An aspartate on a helix of the target sits where the two chains of this antibody Fv meet, with a heavy-chain threonine against it and a light-chain lysine pairing with its charge. The target is a HicB-like antitoxin domain-containing protein from Anaerostipes caccae, possibly just one domain of it.

Target sequence: MMKQKMAYPIVLKRTDDGYYVSIPDFDTGTQGETIADAMEMARDAIGLIGTDMEDEGKELPEPNTISPEIVPGDIVTLVDVDFLEYRKK

Starting antibody: VH: EVKLEESGGGLVQPGGSMKLSCVASGFTFSVSKMNWVRQSPEKGLDWVAEIGSEEDGYVTHYAESVKGRFTISRDDSKNSVYLQMNNLRPEDTGIYYCTPRSTLFNYWGQGTLVTVSA VL: DVVMTQTPLSLPVSLGDQASISCRSSQSLIYKGRFSLLHWFLQKPGQSPKLLIYKAILLASGVPERFSGSGSGTDFTLKISRVEAEDLGVYFCSQTRVYPFTFGGGTKLEIK

The predicted pose of the binder on its target:
């Protein structure tokens, strides 16, 4: 099933070098130097992983609003991913 | 739980032949690209061969050092991948691992030891 | 073939230290202008390699946040913010951008 657009929660955690980004629905993480960079890295990671899953015949995870463990200073937000546009890249 | 079990290793003379097997479970074997990787103290980790899925056309790729001597094959009904090794050389000695190349995960079995010695 | 060069070959540390391991490839590993097909593995004594980081920057499932990957193209770094005893072993980078797939020579993380 080819999904066009989805939105997924992410958690940004400050680190010495910027931000770690947790992507709970995909059970992975990445990093960025700034909040904006971390969000873009998460969007790209979701796009890459999700399109790879679809190519393997797997279904994308549903965007799950299960609250991950967070502490003061963590940033929880959503990123939208257009999988059809991601495949054109 | 992903499980990979390699078998078929042992001691063999130079010039001999041996066939390795790997049985897999815990993932969709039929859509995965399957690989053999070997490890020795002298050479470290050394990729040997890959076979694609049915959708890939079962396309094969080999390291130059084994091309023409080794043949990778698979049987999707048995969730198994094989490595036929012919004209074995002492430099083929090592632990041989079976591993899928999925876009999200790489899992390795425990390996099977192949020793090529006079 | 893509040559993968790891430095250092041996990295003695005390528990709690930061550790940094370098991997350099002889050609770019960028795929579709976005991620590098560079992966990091840890092999503990008596065990097979286990994936830590894939596509240079993505943590494998169950890998602690003290591990991070960085770099793109040809220069890559694995960092451990605070080394724990379970992190000891040999670290390998590998590339799956071009056949034949190739591995670095390994970096042994060990106690001083």
């Amino acid at each position: 099933m080819m999904k066009q657009k989805m939105a997924y929660p992410i958690v940004l955690k400050r680190t010495d070098d910027g931000y770690y980004v947790s992507i709970p629905d995909f059970d992975t993480g990445t990093q960025g130097e700034t909040i904006a960079d971390a969000m873009e890295m998460a969007r790209d990671a979701i796009g890459l992983i999700g399109t790879d899953m679809e190519d393997e015949g797997k279904e994308l995870p549903e965007p799950n609003t299960i609250s991950p463990e967070i502490v003061p200073g963590d940033i929880v937000t959503l990123v939208d991913v257009d999988f059809l546009e991601y495949r054109k890249k | 739980e992903v499980k990979l079990e390699e078998s078929g290793g042992g001691l063999v003379q130079p010039g001999g032949s041996m066939k390795l097997s790997c049985v897999a479970s815990g993932f969709t074997f039929s859509v995965s690209k399957m690989n053999w990787v070997r490890q020795s103290p002298e050479k470290g980790l050394d990729w040997v061969a890959e076979i694609g899925s049915e959708e890939d056309g079962y396309v094969t790729h080999y390291a130059e050092s084994v091309k023409g001597r080794f043949t990778i094959s698979r049987d999707d009904s048995k969730n198994s991948v094989y490595l036929q090794m012919n004209n074995l050389r002492p430099e083929d000695t090592g632990i041989y691992y079976c591993t899928p190349r999925s876009t999200l995960f790489n899992y390795w079995g425990q390996g099977t030891l192949v020793t090529v010695s006079a | 073939d893509v040559v993968m060069t790891q430095t250092p070959l041996s990295l003695p540390v005390s528990l709690g230290d930061q550790a940094s391991i370098s991997c350099r490839s002889s050609q770019s590993l960028i795929y579709k202008g976005r991620f590098s097909l560079l992966h990091w593995f840890l092999q503990k004594p008596g065990q097979s390699p286990k994936l830590l980081i894939y596509k240079a920057i993505l943590l494998a499932s169950g890998v602690p946040e003290r591990f991070s990957g960085s770099g793109s193209g040809t220069d890559f770094t694995l960092k451990i913010s605070r080394v724990e005893a379970e992190d000891l072993g040999v670290y390998f980078c590998s590339q799956t951008r071009v056949y034949p797939f190739t591995f670095g020579g390994g970096t042994k993380l060990e106690i001083k």

All structures and effects here are predicted by a model, so real binding may differ. Heavy- and light-chain residues carry the prefixes H: and L:, and target residues have none. Numbering runs sequentially along each chain.

What happens when L:L58F enlarges the CDR-L2 leucine resting against A45 and I49?

Predicted affinity decreases relative to the starting design, which remains the current lead. The model cannot place the variant reliably, but the ring may be too bulky for this helix surface.

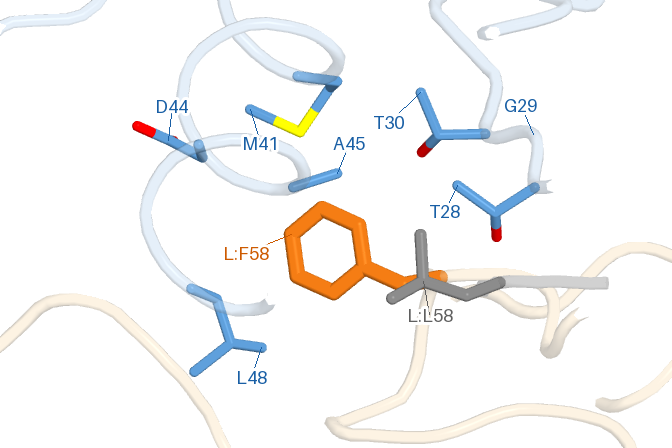
L:L58F near M41, A45 and L48, with the old side chain gray, the new one orange and target residues blue. Dashes in these pictures mark polar contacts in a single prediction; only those that persist from model to model count as bonds in the text.

How does H:S102R fare, replacing a CDR-H3 serine that only grazes E56?

Computed binding goes down. Arginine might seem suited to a nearby glutamate, and without a dependable structure the loss stays unexplained.

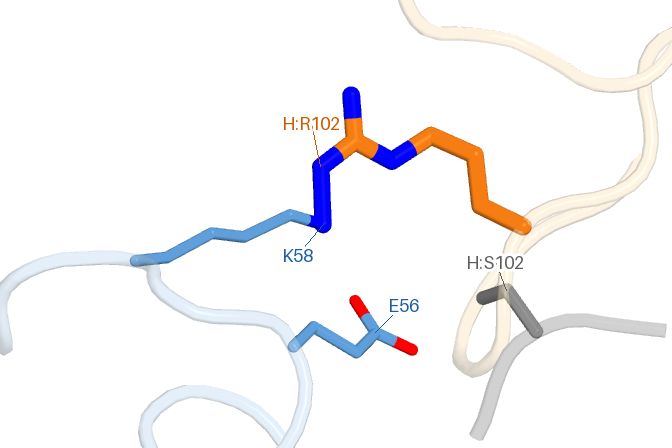
H:S102R beside E56 and K58.

What if L:L58S puts a small polar residue where leucine meets A45 and I49?

Predicted binding is weaker. The binding geometry is uncertain, though serine probably covers this hydrophobic patch poorly.

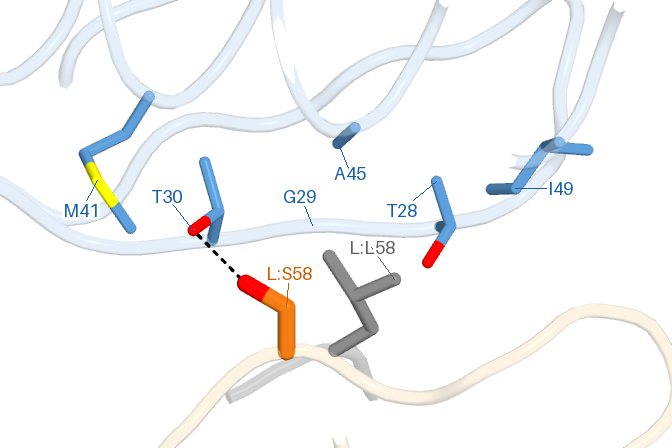
L:L58S with T28, G29, T30, A45 and I49.

And L:L58A, which shortens the same leucine at A45 and I49 but stays nonpolar?

It is a poorer predicted binder, again with no reliable placement. Together, the substitutions here suggest that leucine's size and shape matter alongside its hydrophobicity.

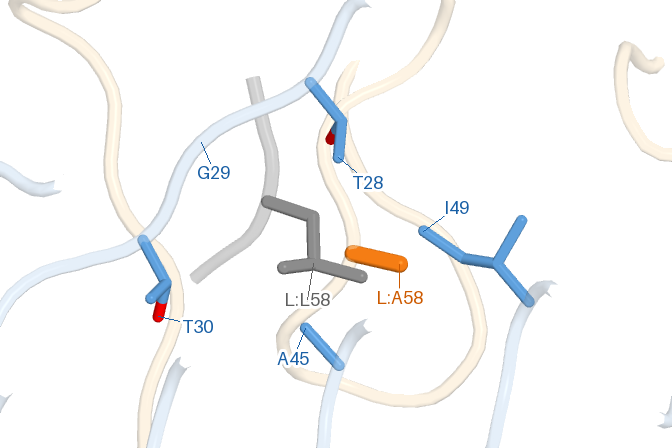
L:L58A near A45 and I49.

What does H:V31R do in CDR-H1, where valine brushes E56?

Predicted affinity is about the same, and the substitution is not kept. Arginine hydrogen-bonds to the E56 backbone, a gain perhaps offset by restraining a flexible side chain.

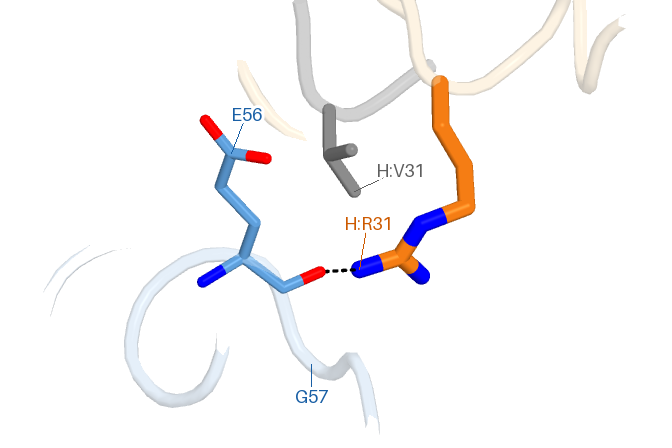
H:V31R beside E56 and G57.

How does L:F35Y, adding a hydroxyl to the CDR-L1 ring that lies against L48, affect the design?

Computed binding goes down. No trustworthy complex emerges, but a polar group may be awkward in this hydrophobic contact.

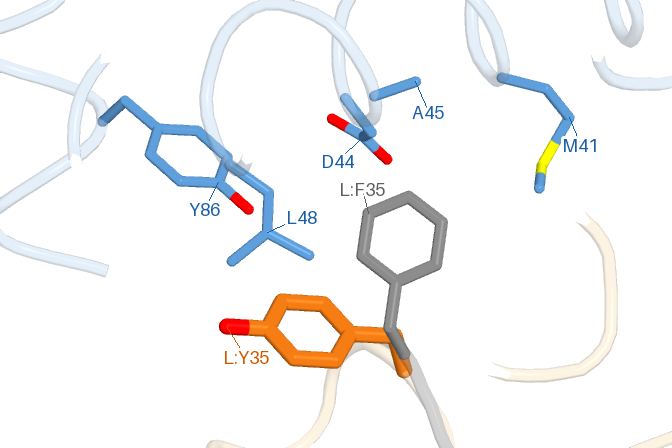
L:F35Y laid onto the earlier design's pose, near D44, A45, L48 and Y86.

What follows from H:E55K, a charge reversal at a CDR-H2 position with no consistent target contact?

Predicted affinity increases greatly, and this variant becomes the current lead. Lysine hydrogen-bonds to the backbone of the target's D55, while L:Y31 gains contact with L48 and L:R34 with M41. Replacing a negative charge with a positive one near E54, D55 and E56 probably turns repulsion into attraction.

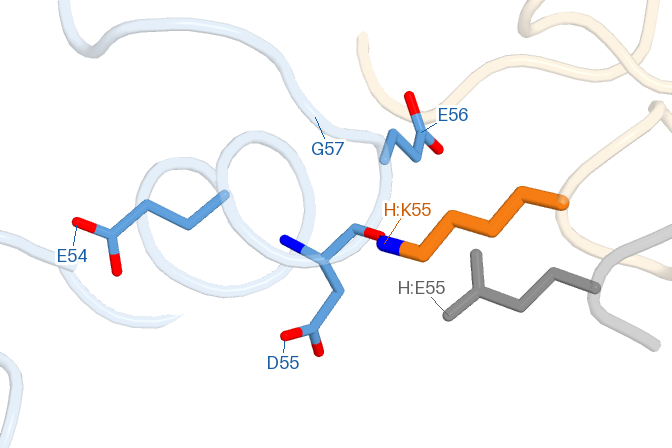
H:E55K with the target's E54, D55, E56 and G57.

What about adding H:S53K, at a nearby serine that also lacks a steady partner?

Computed binding hardly moves, so the current lead stands. This lysine only skims D55 and E56, perhaps too loosely to matter.

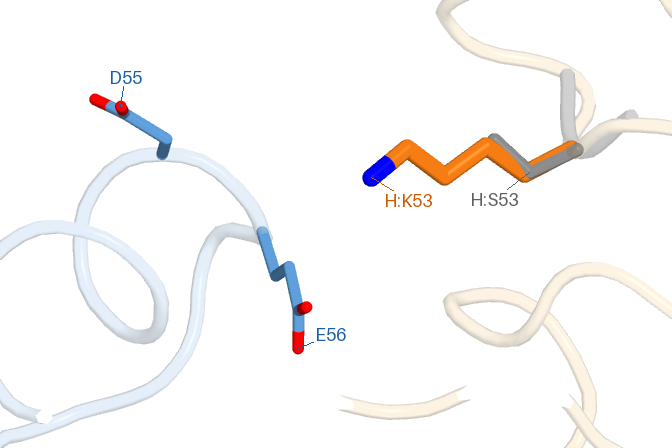
H:S53K near D55 and E56.

What happens when L:F35G removes the ring, which in the current lead covers D44, A45 and L48?

Predicted binding is weaker. Glycine scarcely reaches L48, L:Y31 loses that residue, and L:R34 leaves M41 and D44 to pair with D55, close to the like-charged R87. The ring likely helps position the loop as well as covering the helix.

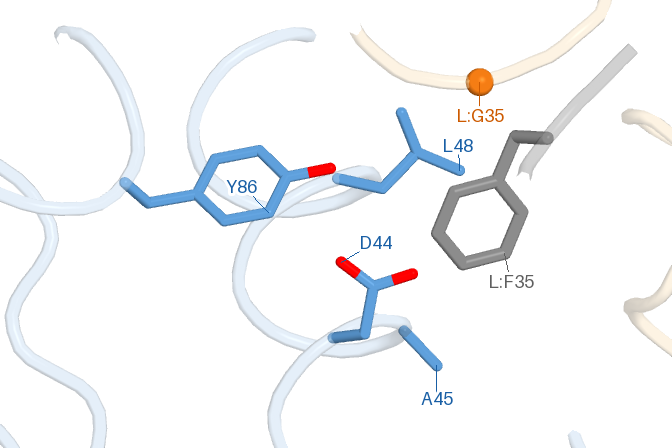
L:F35G with D44, A45, L48 and Y86.

How does the charge-preserving L:K55R fare, at a CDR-L2 lysine lying against L48?

Predicted affinity decreases sharply. Arginine keeps L48 and forms a salt bridge with D52, while L:I57 gains M41 and L:L58 shifts from I49 to A45. Losing the I49 packing may contribute, but the contacts do not explain so large a drop.

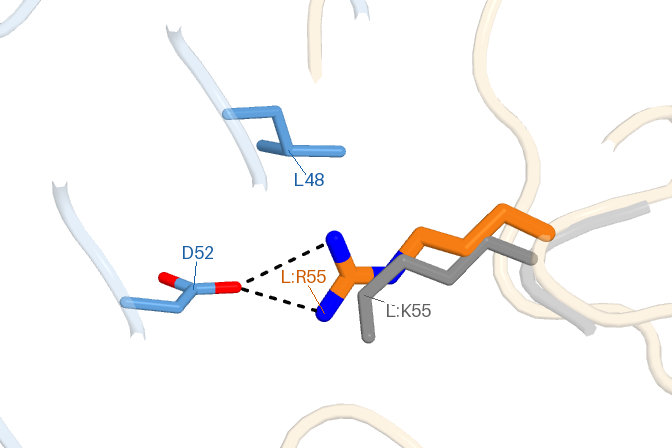
L:K55R beside L48 and D52.

What if L:K32Q neutralizes the CDR-L1 lysine that leans on L48 and forms a salt bridge with D52?

The variant is a much poorer predicted binder. Glutamine loses both partners and merely brushes K89, and neighboring L:Y31, L:R34 and L:F35 each lose packing. A long, positive side chain seems to anchor this loop.

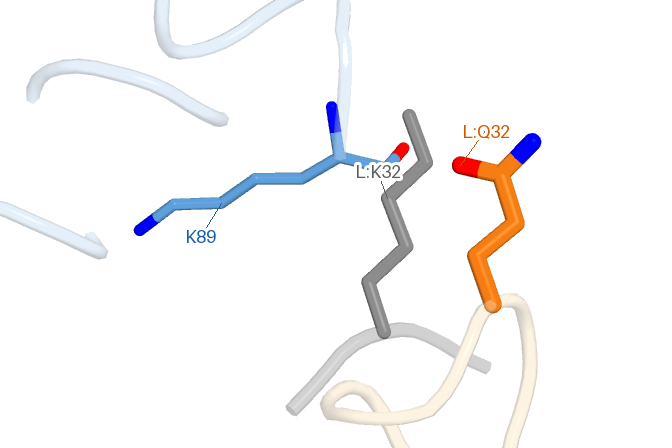
L:K32Q near K89, with the old binder laid onto the new pose.

And if L:K32R replaces that same lysine at L48 and D52 with arginine?

Computed binding goes up, and the substitution joins H:E55K in the current lead. Arginine gives up the D52 salt bridge but keeps L48, rests against Y86 and hydrogen-bonds to the backbones of Y86 and R87. Its broad guanidinium group probably bridges backbone carbonyls more readily than lysine's tip does.

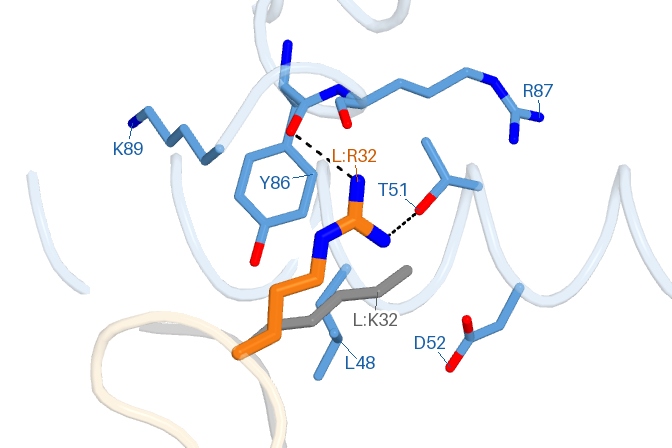
L:K32R among L48, D52, Y86 and R87.

What does L:I57D do to a CDR-L2 position whose backbone hydrogen-bonds to T30?

Predicted binding is far weaker, and the model finds no convincing arrangement. Aspartate could in principle make the same backbone bond, so the likely problem is its charge, near M41 on an already acidic target.

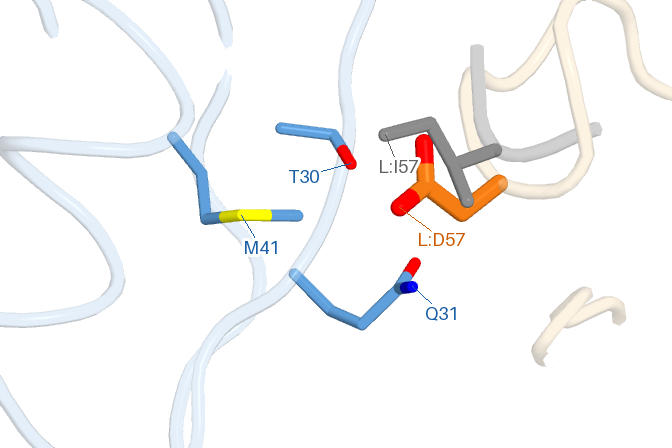
L:I57D laid onto the earlier design's pose, beside T30, Q31 and M41.

How about L:I57V, trimming the same T30-bonded isoleucine?

Predicted affinity is essentially unchanged, and isoleucine stays. Valine preserves the backbone bond and touches M41, while L:R34 gains a salt bridge with D37. Either branched, nonpolar residue appears to fit.

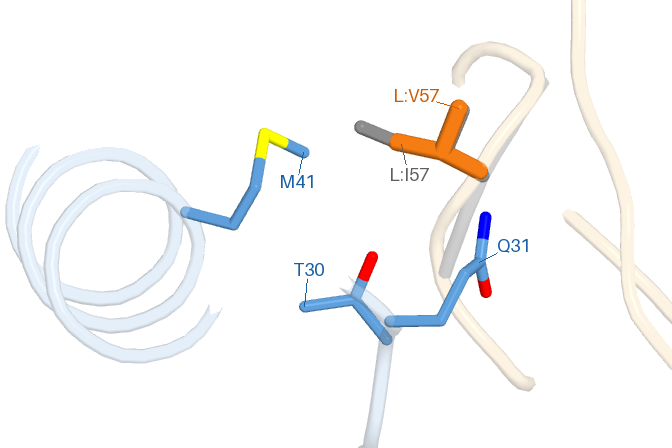
L:I57V beside T30, Q31 and M41.

What comes of L:Y31D, at a CDR-L1 tyrosine that now contacts L48 and hydrogen-bonds to D52?

Computed binding goes down in this round. Aspartate has no lasting target contact, and despite some gains elsewhere, L:R32 loses its bond to R87 and L:R34 its packing against D44. The short acid probably cannot cover L48 and may be repelled by D52.

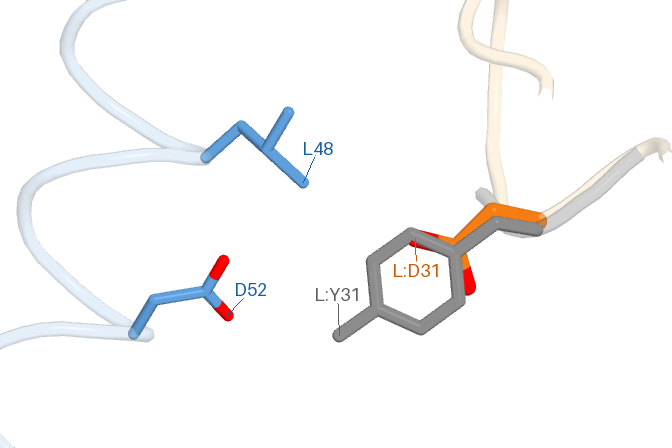
L:Y31D near L48 and D52.

How does L:F35Y behave in the current lead, where phenylalanine spans D44, A45 and L48?

Predicted affinity decreases steeply. Tyrosine retains only L48, and the contacts of H:T103 with D52 and L:Y31 with L48 lose their packing, while L:R32 loses its bond to the Y86 backbone. Accommodating the hydroxyl plausibly displaces the ring and its neighbors.

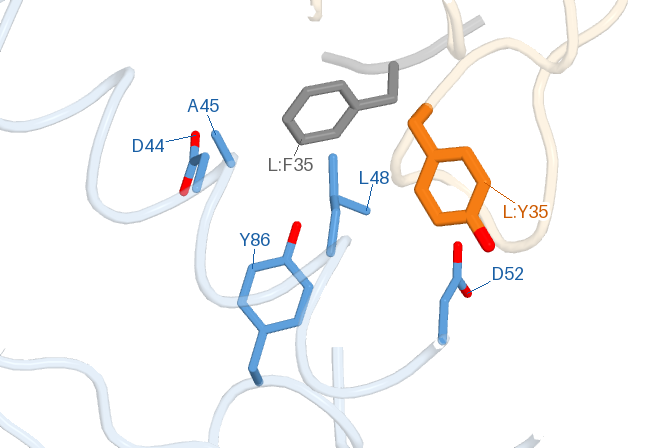
L:F35Y with D44, A45, L48, D52 and Y86.

What is the effect of L:R34H, where a CDR-L1 arginine forms salt bridges with E40 and D44 and lies along M41 and D44?

Predicted binding is weaker. Histidine keeps M41 and hydrogen-bonds to D44, but the salt bridges disappear, as does the one between L:K55 and D52. Shorter and mostly neutral, it likely matches this acidic patch less well.

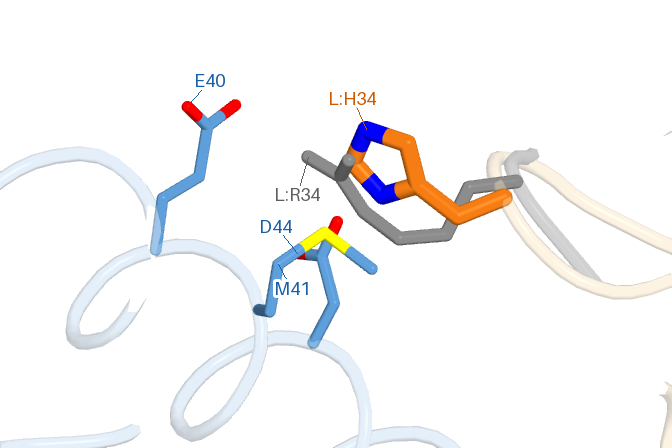
L:R34H beside E40, M41 and D44.

The best design overall carries H:E55K and L:K32R. It is a far better predicted binder than the start, with a confidently modelled interface.

Its sequence: VH: EVKLEESGGGLVQPGGSMKLSCVASGFTFSVSKMNWVRQSPEKGLDWVAEIGSEKDGYVTHYAESVKGRFTISRDDSKNSVYLQMNNLRPEDTGIYYCTPRSTLFNYWGQGTLVTVSA VL: DVVMTQTPLSLPVSLGDQASISCRSSQSLIYRGRFSLLHWFLQKPGQSPKLLIYKAILLASGVPERFSGSGSGTDFTLKISRVEAEDLGVYFCSQTRVYPFTFGGGTKLEIK

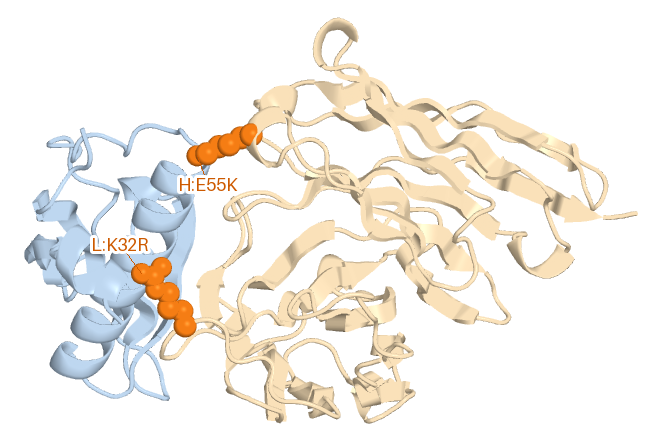
The whole final complex, with the target pale blue, the binder pale orange and the side chains changed by H:E55K and L:K32R as orange spheres.

So what does this target want from a binder?

The predictions favor closely fitted hydrophobic residues over the helix face formed by A45, L48 and I49. That means phenylalanine at L:35, leucine at L:58 and tyrosine at L:31, which also bonds to D52. H:T103 and H:L104 extend the coverage to D52 and M53, although neither is varied here. Alongside, the backbones of L:I57 and L:L59 hydrogen-bond to the strand from T28 to T30, with isoleucine or valine equally acceptable at L:57.

Around this core, the predictions favor positive charges of particular shapes: lysine at H:55 by the target's D55, arginine at L:32 reaching Y86 and R87, arginine at L:34 for E40 and D44, and lysine rather than arginine at L:55 by D52. Charge alone is not enough, since adding it at H:31 or H:53 leaves computed binding level and arginine at H:102 lowers it. The predictions argue against acidic residues at H:55, L:31 and L:57, against removing the charge at L:32 or L:34, and against resizing L:F35 or L:L58 or making either more polar.